Editing a minibinder against a DUF6877 domain-containing protein

The target is a DUF6877 domain-containing protein, or one domain of it: MQTKMTPADRLSELVSDNNIPVTALFDVKSRINDWLAAGGNLNDEYMWMQVRYIENIAKRMGELGGSL

The starting binder has 93 residues: SKKEIKEKRMQLIKKIGVNAAALLGIGATPKVIAFAKKADEAEKAIEEGEEEEIEEDIEELIKIAEELKKVAGPEALAIVKKILKKLEELRKV

Backbone model:
Amino acid sequence: MQTKMTPADRLSELVSDNNIPVTALFDVKSRINDWLAAGGNLNDEYMWMQVRYIENIAKRMGELGGSL
Amino acid sequence: SKKEIKEKRMQLIKKIGVNAAALLGIGATPKVIAFAKKADEAEKAIEEGEEEEIEEDIEELIKIAEELKKVAGPEALAIVKKILKKLEELRKV
Repeated sequence: MQTKMTPADRLSELVSDNNIPVTALFDVKSRINDWLAAGGNLNDEYMWMQVRYIENIAKRMGELGGSL
Repeated sequence: SKKEIKEKRMQLIKKIGVNAAALLGIGATPKVIAFAKKADEAEKAIEEGEEEEIEEDIEELIKIAEELKKVAGPEALAIVKKILKKLEELRKV
């Protein structure tokens, strides 16, 4: 019976364990902070969109970094 | 080289910043807010190349993160542990 992973936990895992460009890190941080300031929370669909954004970047970095 | 060191530091501090934003979303306690603010200060110090300030900011960030670890619930604890790992990597750069 595993606890379902939240978007916060997944985002933390992705940015911590993968090669993510600093511009994408800045973008995600800014989007989250703006969302929280507007009264949003991390367990909604907006936060899962940020997870998908970072997942796609992590995938592309893995594909582009083949020989390197 | 000094450029490579700055780039490594910037990568690590920006990862810490994203993790701090995630913590704010879980619970914006005074300690989490203080951590996020200090992380922004550390990022500025890294950008400016202020070595003594960088070292002081990293030490303070570690102190706050360890205090957060003592009181964190299960969701926040995983994030705080990743923060501490990145802070140790940053200290060694």

The site is mostly helical. Binder helix 1 lies along a nonpolar stretch that includes target L11, V15, V22, L25 and I32. Helix 4 meets a more polar patch around target S12 and S16, and helix 2 reaches target K29.

All structures and binding changes here come from computation, not from the lab. Each step edits the baseline, meaning the best design so far, and is compared with it.

1. Would A22K + D40S help or hurt the interaction? Hurt, and badly, the prediction says. In the baseline, binder A22 grazes target A8 and L42, while binder D40 forms a salt bridge with target K29. The variant has no reliable pose, so a charge in nonpolar surroundings and a missing salt bridge are only suspects.

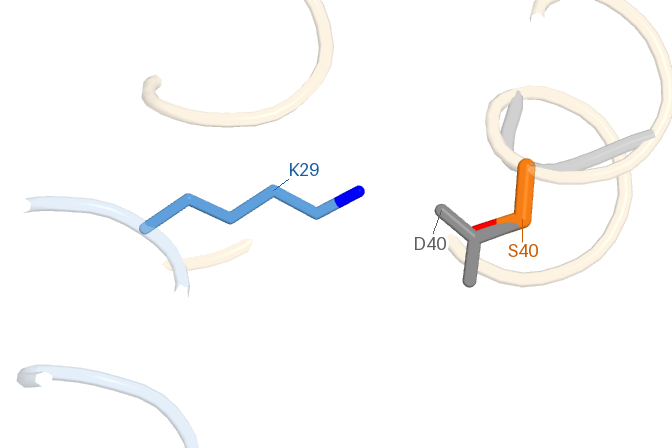
D40S overlaid on the earlier pose, with the old side chain gray, the new one orange and target K29 blue. Here and below, any dashes link polar atoms that lie close in one sampled model; the description keeps to bonds found in a majority of the models.

2. Would dropping G17L from the panel mean missing a better binder? No, predicted binding falls steeply. Binder G17, on helix 1, lies just within reach of target K29. The leucine variant cannot be placed with confidence, but glycine has no side chain, and there may be no room here for a large one.

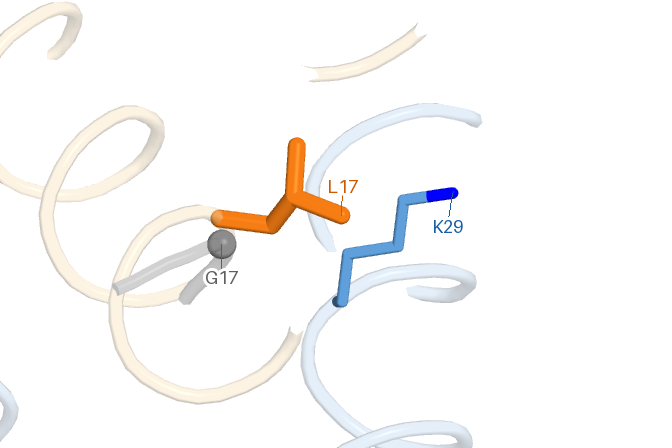
G17L beside target K29.

3. Would ordering K82L + K86T give you a better binder? No, expect a much worse one. On helix 4, binder K82 pairs with target D17 and rests against S16, whose backbone accepts a hydrogen bond from binder K86. No dependable pose emerges, though losing both long, charged side chains plausibly suits this polar patch poorly.

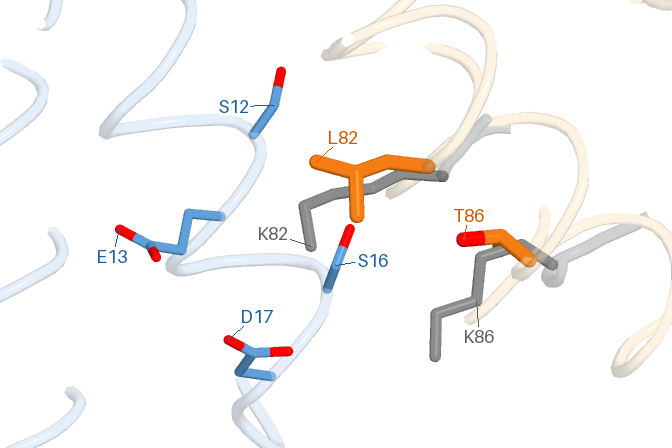
K82L + K86T with target S12, E13, S16 and D17.

4. Does Q11M + K86M reduce affinity? Yes, predicted affinity drops. Binder M11 still touches target V22, and binder M86 still touches target S16, but the hydrogen bonds to the backbone of target I20 and S16 disappear. Methionine offers reach without a hydrogen-bond donor, which may matter at either position.

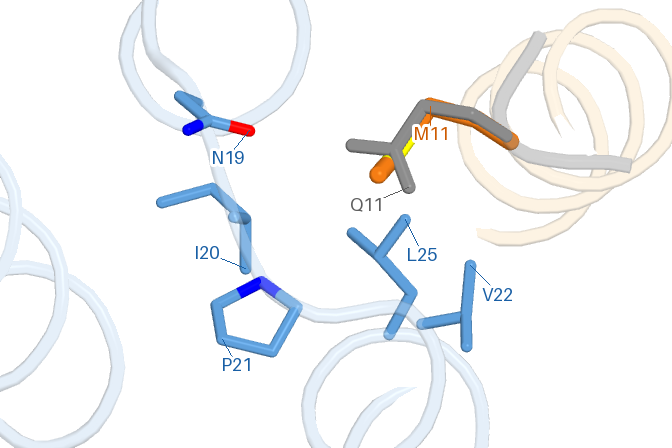
Q11M near target N19, I20 and V22.

5. Does K15T + A21M hold the target more firmly than the baseline does? No, less firmly, as modelled. Binder K15 hydrogen-bonds to the backbone of target V15 and N18 and leans on V15 and L25; the shorter threonine keeps only the packing against V15. Binder M21 meets target I32, as alanine does, and binder A22 gains target A8. The lost lysine contacts are a likely cause, though neither edit is tested alone.

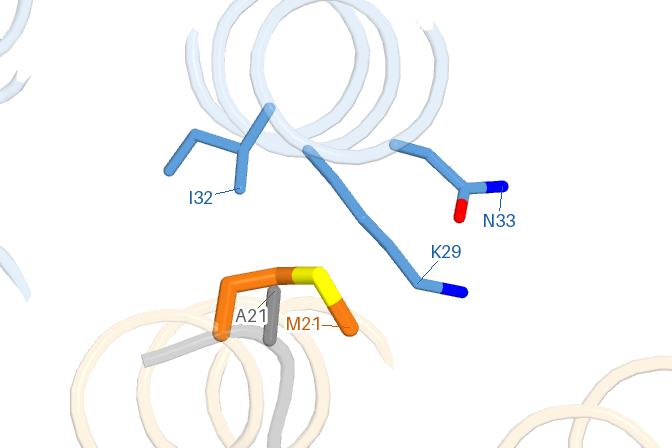
A21M with target K29, I32 and N33.

6. Would K14L help or hurt? Help, by a large predicted margin. Binder K14, on helix 1, lies against target V22 and L25; leucine keeps both and adds F26 and K29. Nearby, binder V18 trades target L25 for V28, while binder I79 leaves target A8. A nonpolar side chain probably suits this greasy surface better than a positive charge close to target K29. K14L enters the baseline.

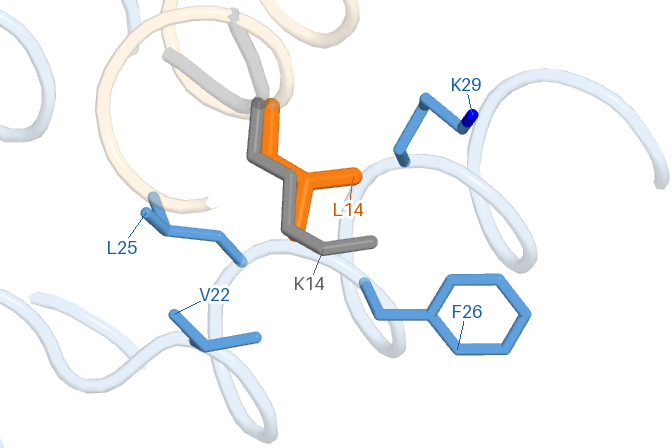
K14L among target V22, L25, F26 and K29.

7. Would you miss a better binder by skipping N19L + R91K? No, predicted binding is about the same, so the baseline stays. Binder L19 remains against target S12 but loses asparagine's hydrogen bonds to S12 and S16. Binder position 91 has no lasting target contact either way. The bridge from binder K82 to target D17 also goes, suggesting that these polar links are dispensable here or compensated.

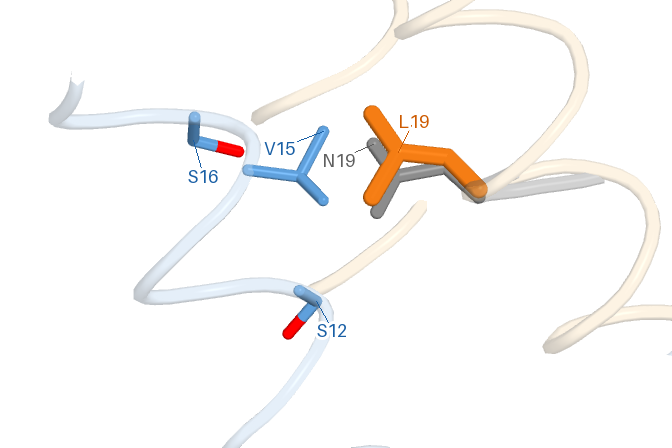
N19L facing target S12, V15 and S16.

8. Is L24D + K82L worth ordering over the baseline? No, it is predicted to bind far worse. Binder L24 skims target N33 and L36, whereas aspartate skims only L36. Binder L82 loses the bridge to target D17 and hardly reaches S12 and S16, and binder N19 loosens its hold on those serines. Both variants containing K82L fare badly, but each carries another edit.

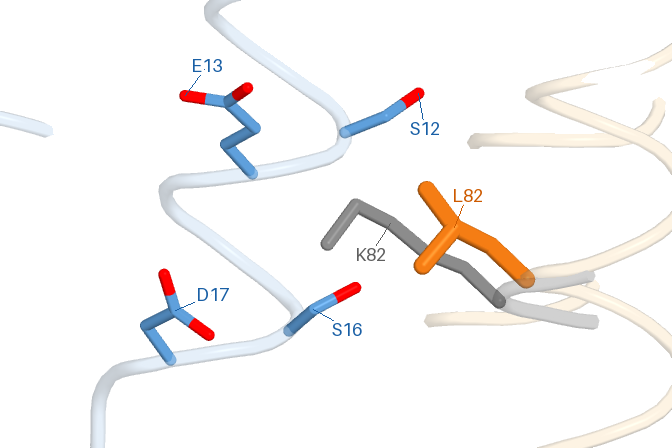
K82L opposite target S12, E13, S16 and D17.

9. Does V18Y + A22F lower affinity? Yes, computed affinity falls sharply. Binder V18 nestles among target L11, V15, V28 and K29, with binder A22 a helical turn away, near target A8 and L42. Two aromatic rings may overfill this space, although there is no trustworthy pose to check.

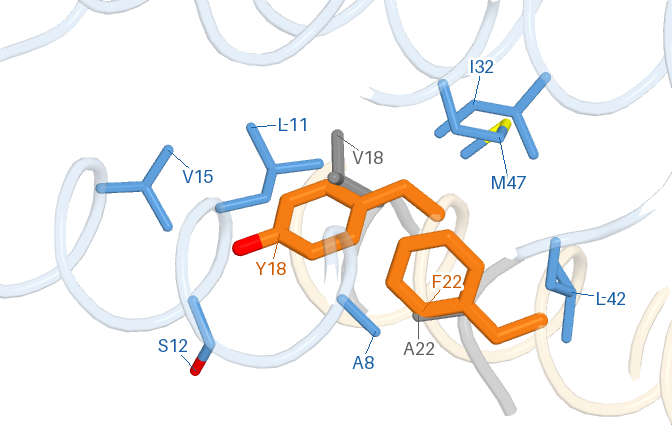
V18Y + A22F with target residues including A8, L11, V15 and L42.

10. Is the target held more firmly with L14I + L24V? No, far less firmly in the prediction. Binder I14 retains target L25 and F26 but loses V22 and K29, and binder V24 no longer brushes target N33. Binder V18 and N19 shed contacts too. Isoleucine is leucine's size but branches closer to the backbone, so shape may matter as well as greasiness; L24V could share the blame.

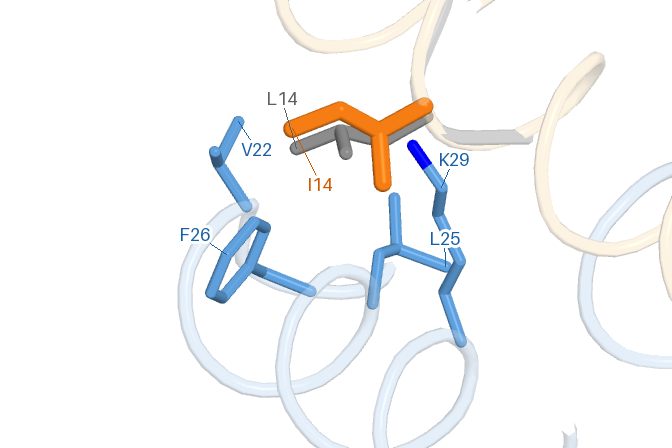
L14I with target V22, L25, F26 and K29.

11. Would L14E + V18F help the interaction or harm it? Harm it greatly, by prediction. Binder L14 and V18 normally cover the nonpolar stretch that includes target V15, L25, F26 and V28. The variant's placement is uncertain, but burying a carboxylate or fitting a ring into valine's space could each be costly.

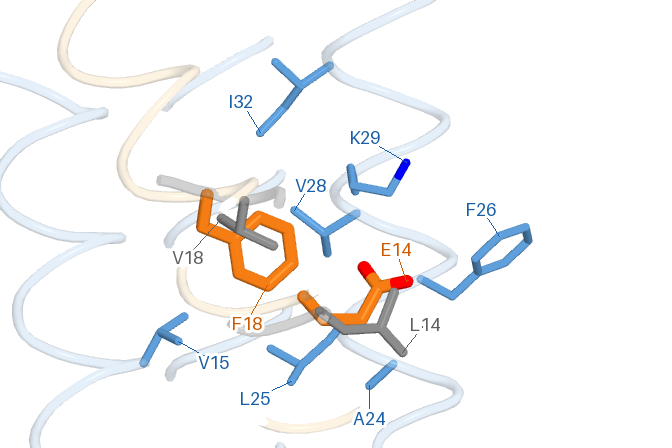
L14E + V18F near target V15, L25, F26, V28 and K29.

12. Would leaving out V18L + K82N cost you a better binder? No, it is expected to bind much more weakly. Leucine enlarges binder position 18 beside target V15 and V28, while asparagine at binder position 82 lacks the charge to pair with target D17. Without a credible pose, contacts cannot tell us which matters.

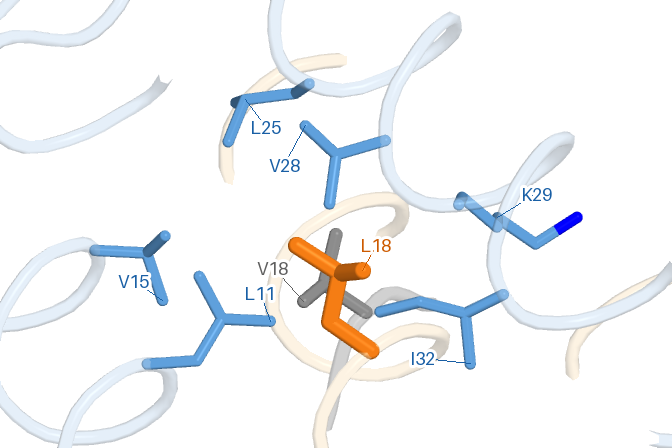
V18L amid target L11, V15, L25 and V28.

13. Would ordering Q11L + K82R get you a better binder? Yes, the prediction is plainly better. Binder position 11 exchanges hydrogen bonds to target N19 and the I20 backbone for contact with V22. Binder R82 turns from target D17 to bridge with D9, hydrogen-bonds to S12 and lies along E13. Arginine's broad charged tip can serve several partners at once, which may help, though this step cannot separate the edits. Both join the baseline.

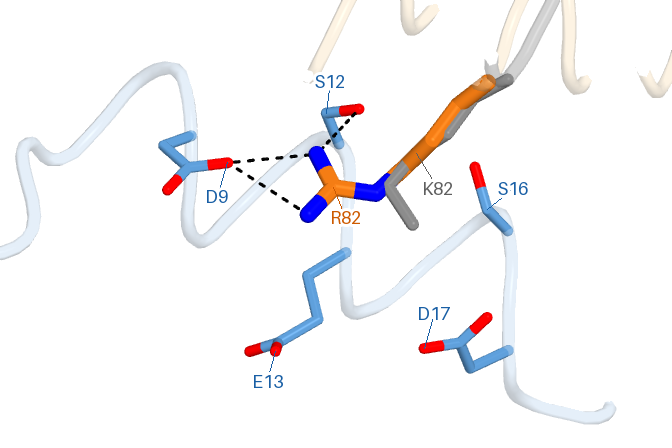
K82R with target D9, S12, E13, S16 and D17.

14. Does V18I + E75L weaken binding? Yes, modelled affinity drops a long way. Binder I18 keeps valine's partners and adds target K29. On helix 4, binder position 75 moves from target T6 to D9, and binder I79 loses target A8 and D9. Extra bulk at 18 might shift the fit, or leucine might be a poor neighbour for that aspartate.

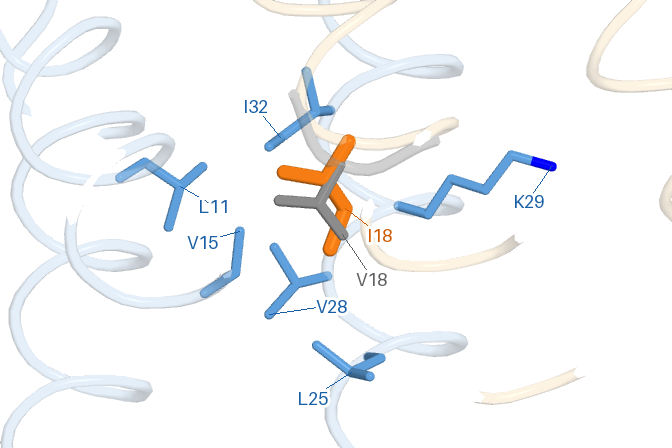
V18I among target L11, V15, L25, V28 and K29.

15. Does A22L + A78K leave the target more firmly bound? Yes, more firmly, as computed. Binder A22 touches only target A8, while leucine also reaches L11, S12 and I32. Binder K78 turns a glancing contact with target D9 into a salt bridge. Filling nonpolar space and pairing charges could both contribute, apparently outweighing losses such as binder V18's contact with target L11. Both edits pass into the baseline.

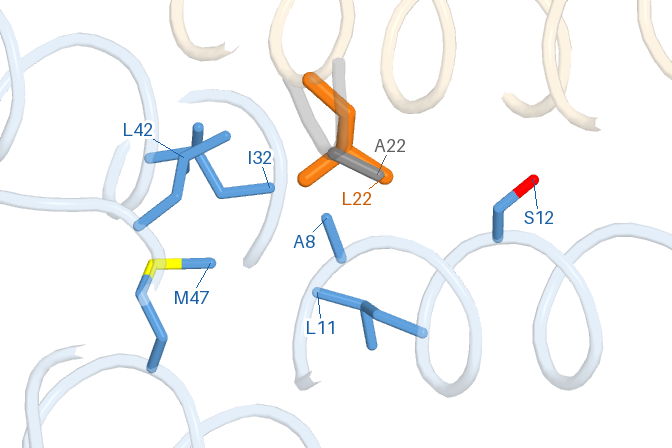
A22L near target A8, L11, S12 and I32.

16. Would G25I help or hurt? Hurt, according to the prediction. Binder G25, on helix 1, scarcely meets target L36 and L42; isoleucine presses against both, plus I32 and M47, and further contacts appear elsewhere. These gains do not explain the decline.

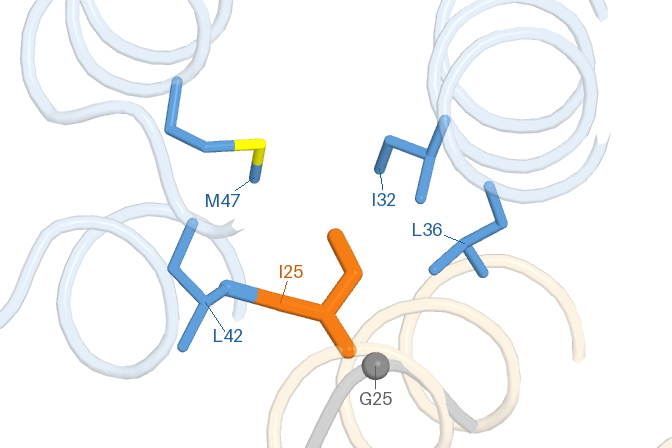
G25I with target I32, L36, L42 and M47.

17. Would dropping L11Q mean missing a better binder? No, predicted binding is about level, and the baseline keeps leucine. Restoring binder Q11 swaps contact with target V22 for hydrogen bonds to target N19 and the I20 backbone. Either residue seems to serve, which suggests that K82R supplies most of the gain in step 13.

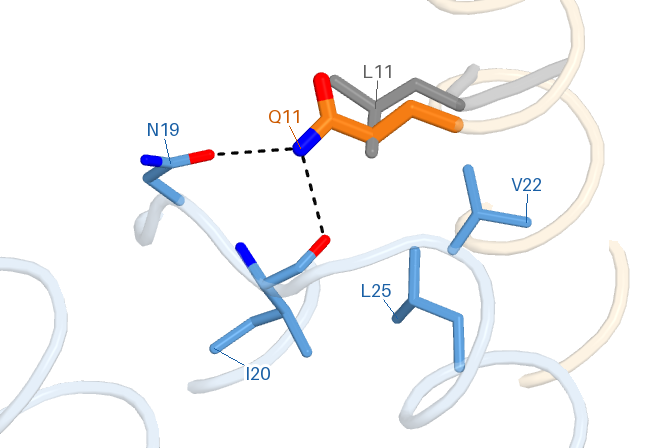
L11Q beside target N19, I20, V22 and L25.

The best design carries Q11L + K14L + A22L + A78K + K82R, has a confidently modelled interface, and is predicted to bind far better than the start: SKKEIKEKRMLLILKIGVNAALLLGIGATPKVIAFAKKADEAEKAIEEGEEEEIEEDIEELIKIAEELKKVAGPEALKIVKRILKKLEELRKV

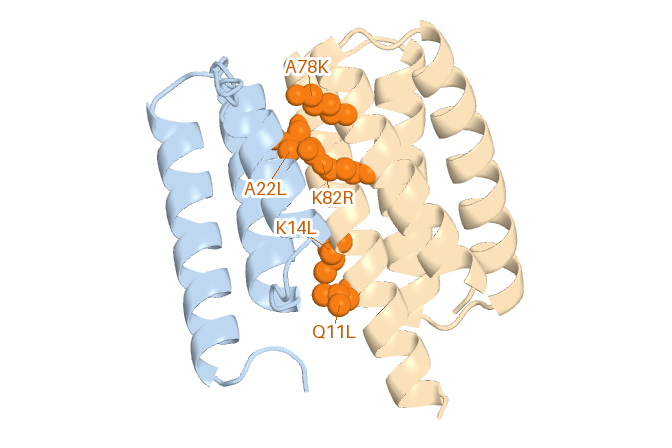
The final complex, with the target pale blue, the binder pale orange and side chains that differ from the start as orange spheres.

What does this target want from a binder? Along helix 1, the predictions favor nonpolar side chains of the appropriate size. The clearest case is binder L14 against target V22, L25 and F26. Binder V18 fits against target V15, L25 and V28, and binder L22, tested only alongside A78K, spans target A8, L11 and I32. Binder position 11 accepts leucine or glutamine.

Around that core, they favor long, positive side chains: binder K78 and R82 toward target D9, and binder K15 and K86 donating hydrogen bonds to the target backbone. On helix 2, the best design pairs its acidic D40 and E43 with target K29.

The predictions argue against bulk at binder G17 and G25, even where it adds contacts. Less certainly, because the edits come in pairs, they disfavor anything larger than valine at binder position 18, glutamate or isoleucine at 14, lysine or phenylalanine at 22, aspartate or valine at 24, and an uncharged residue at 82.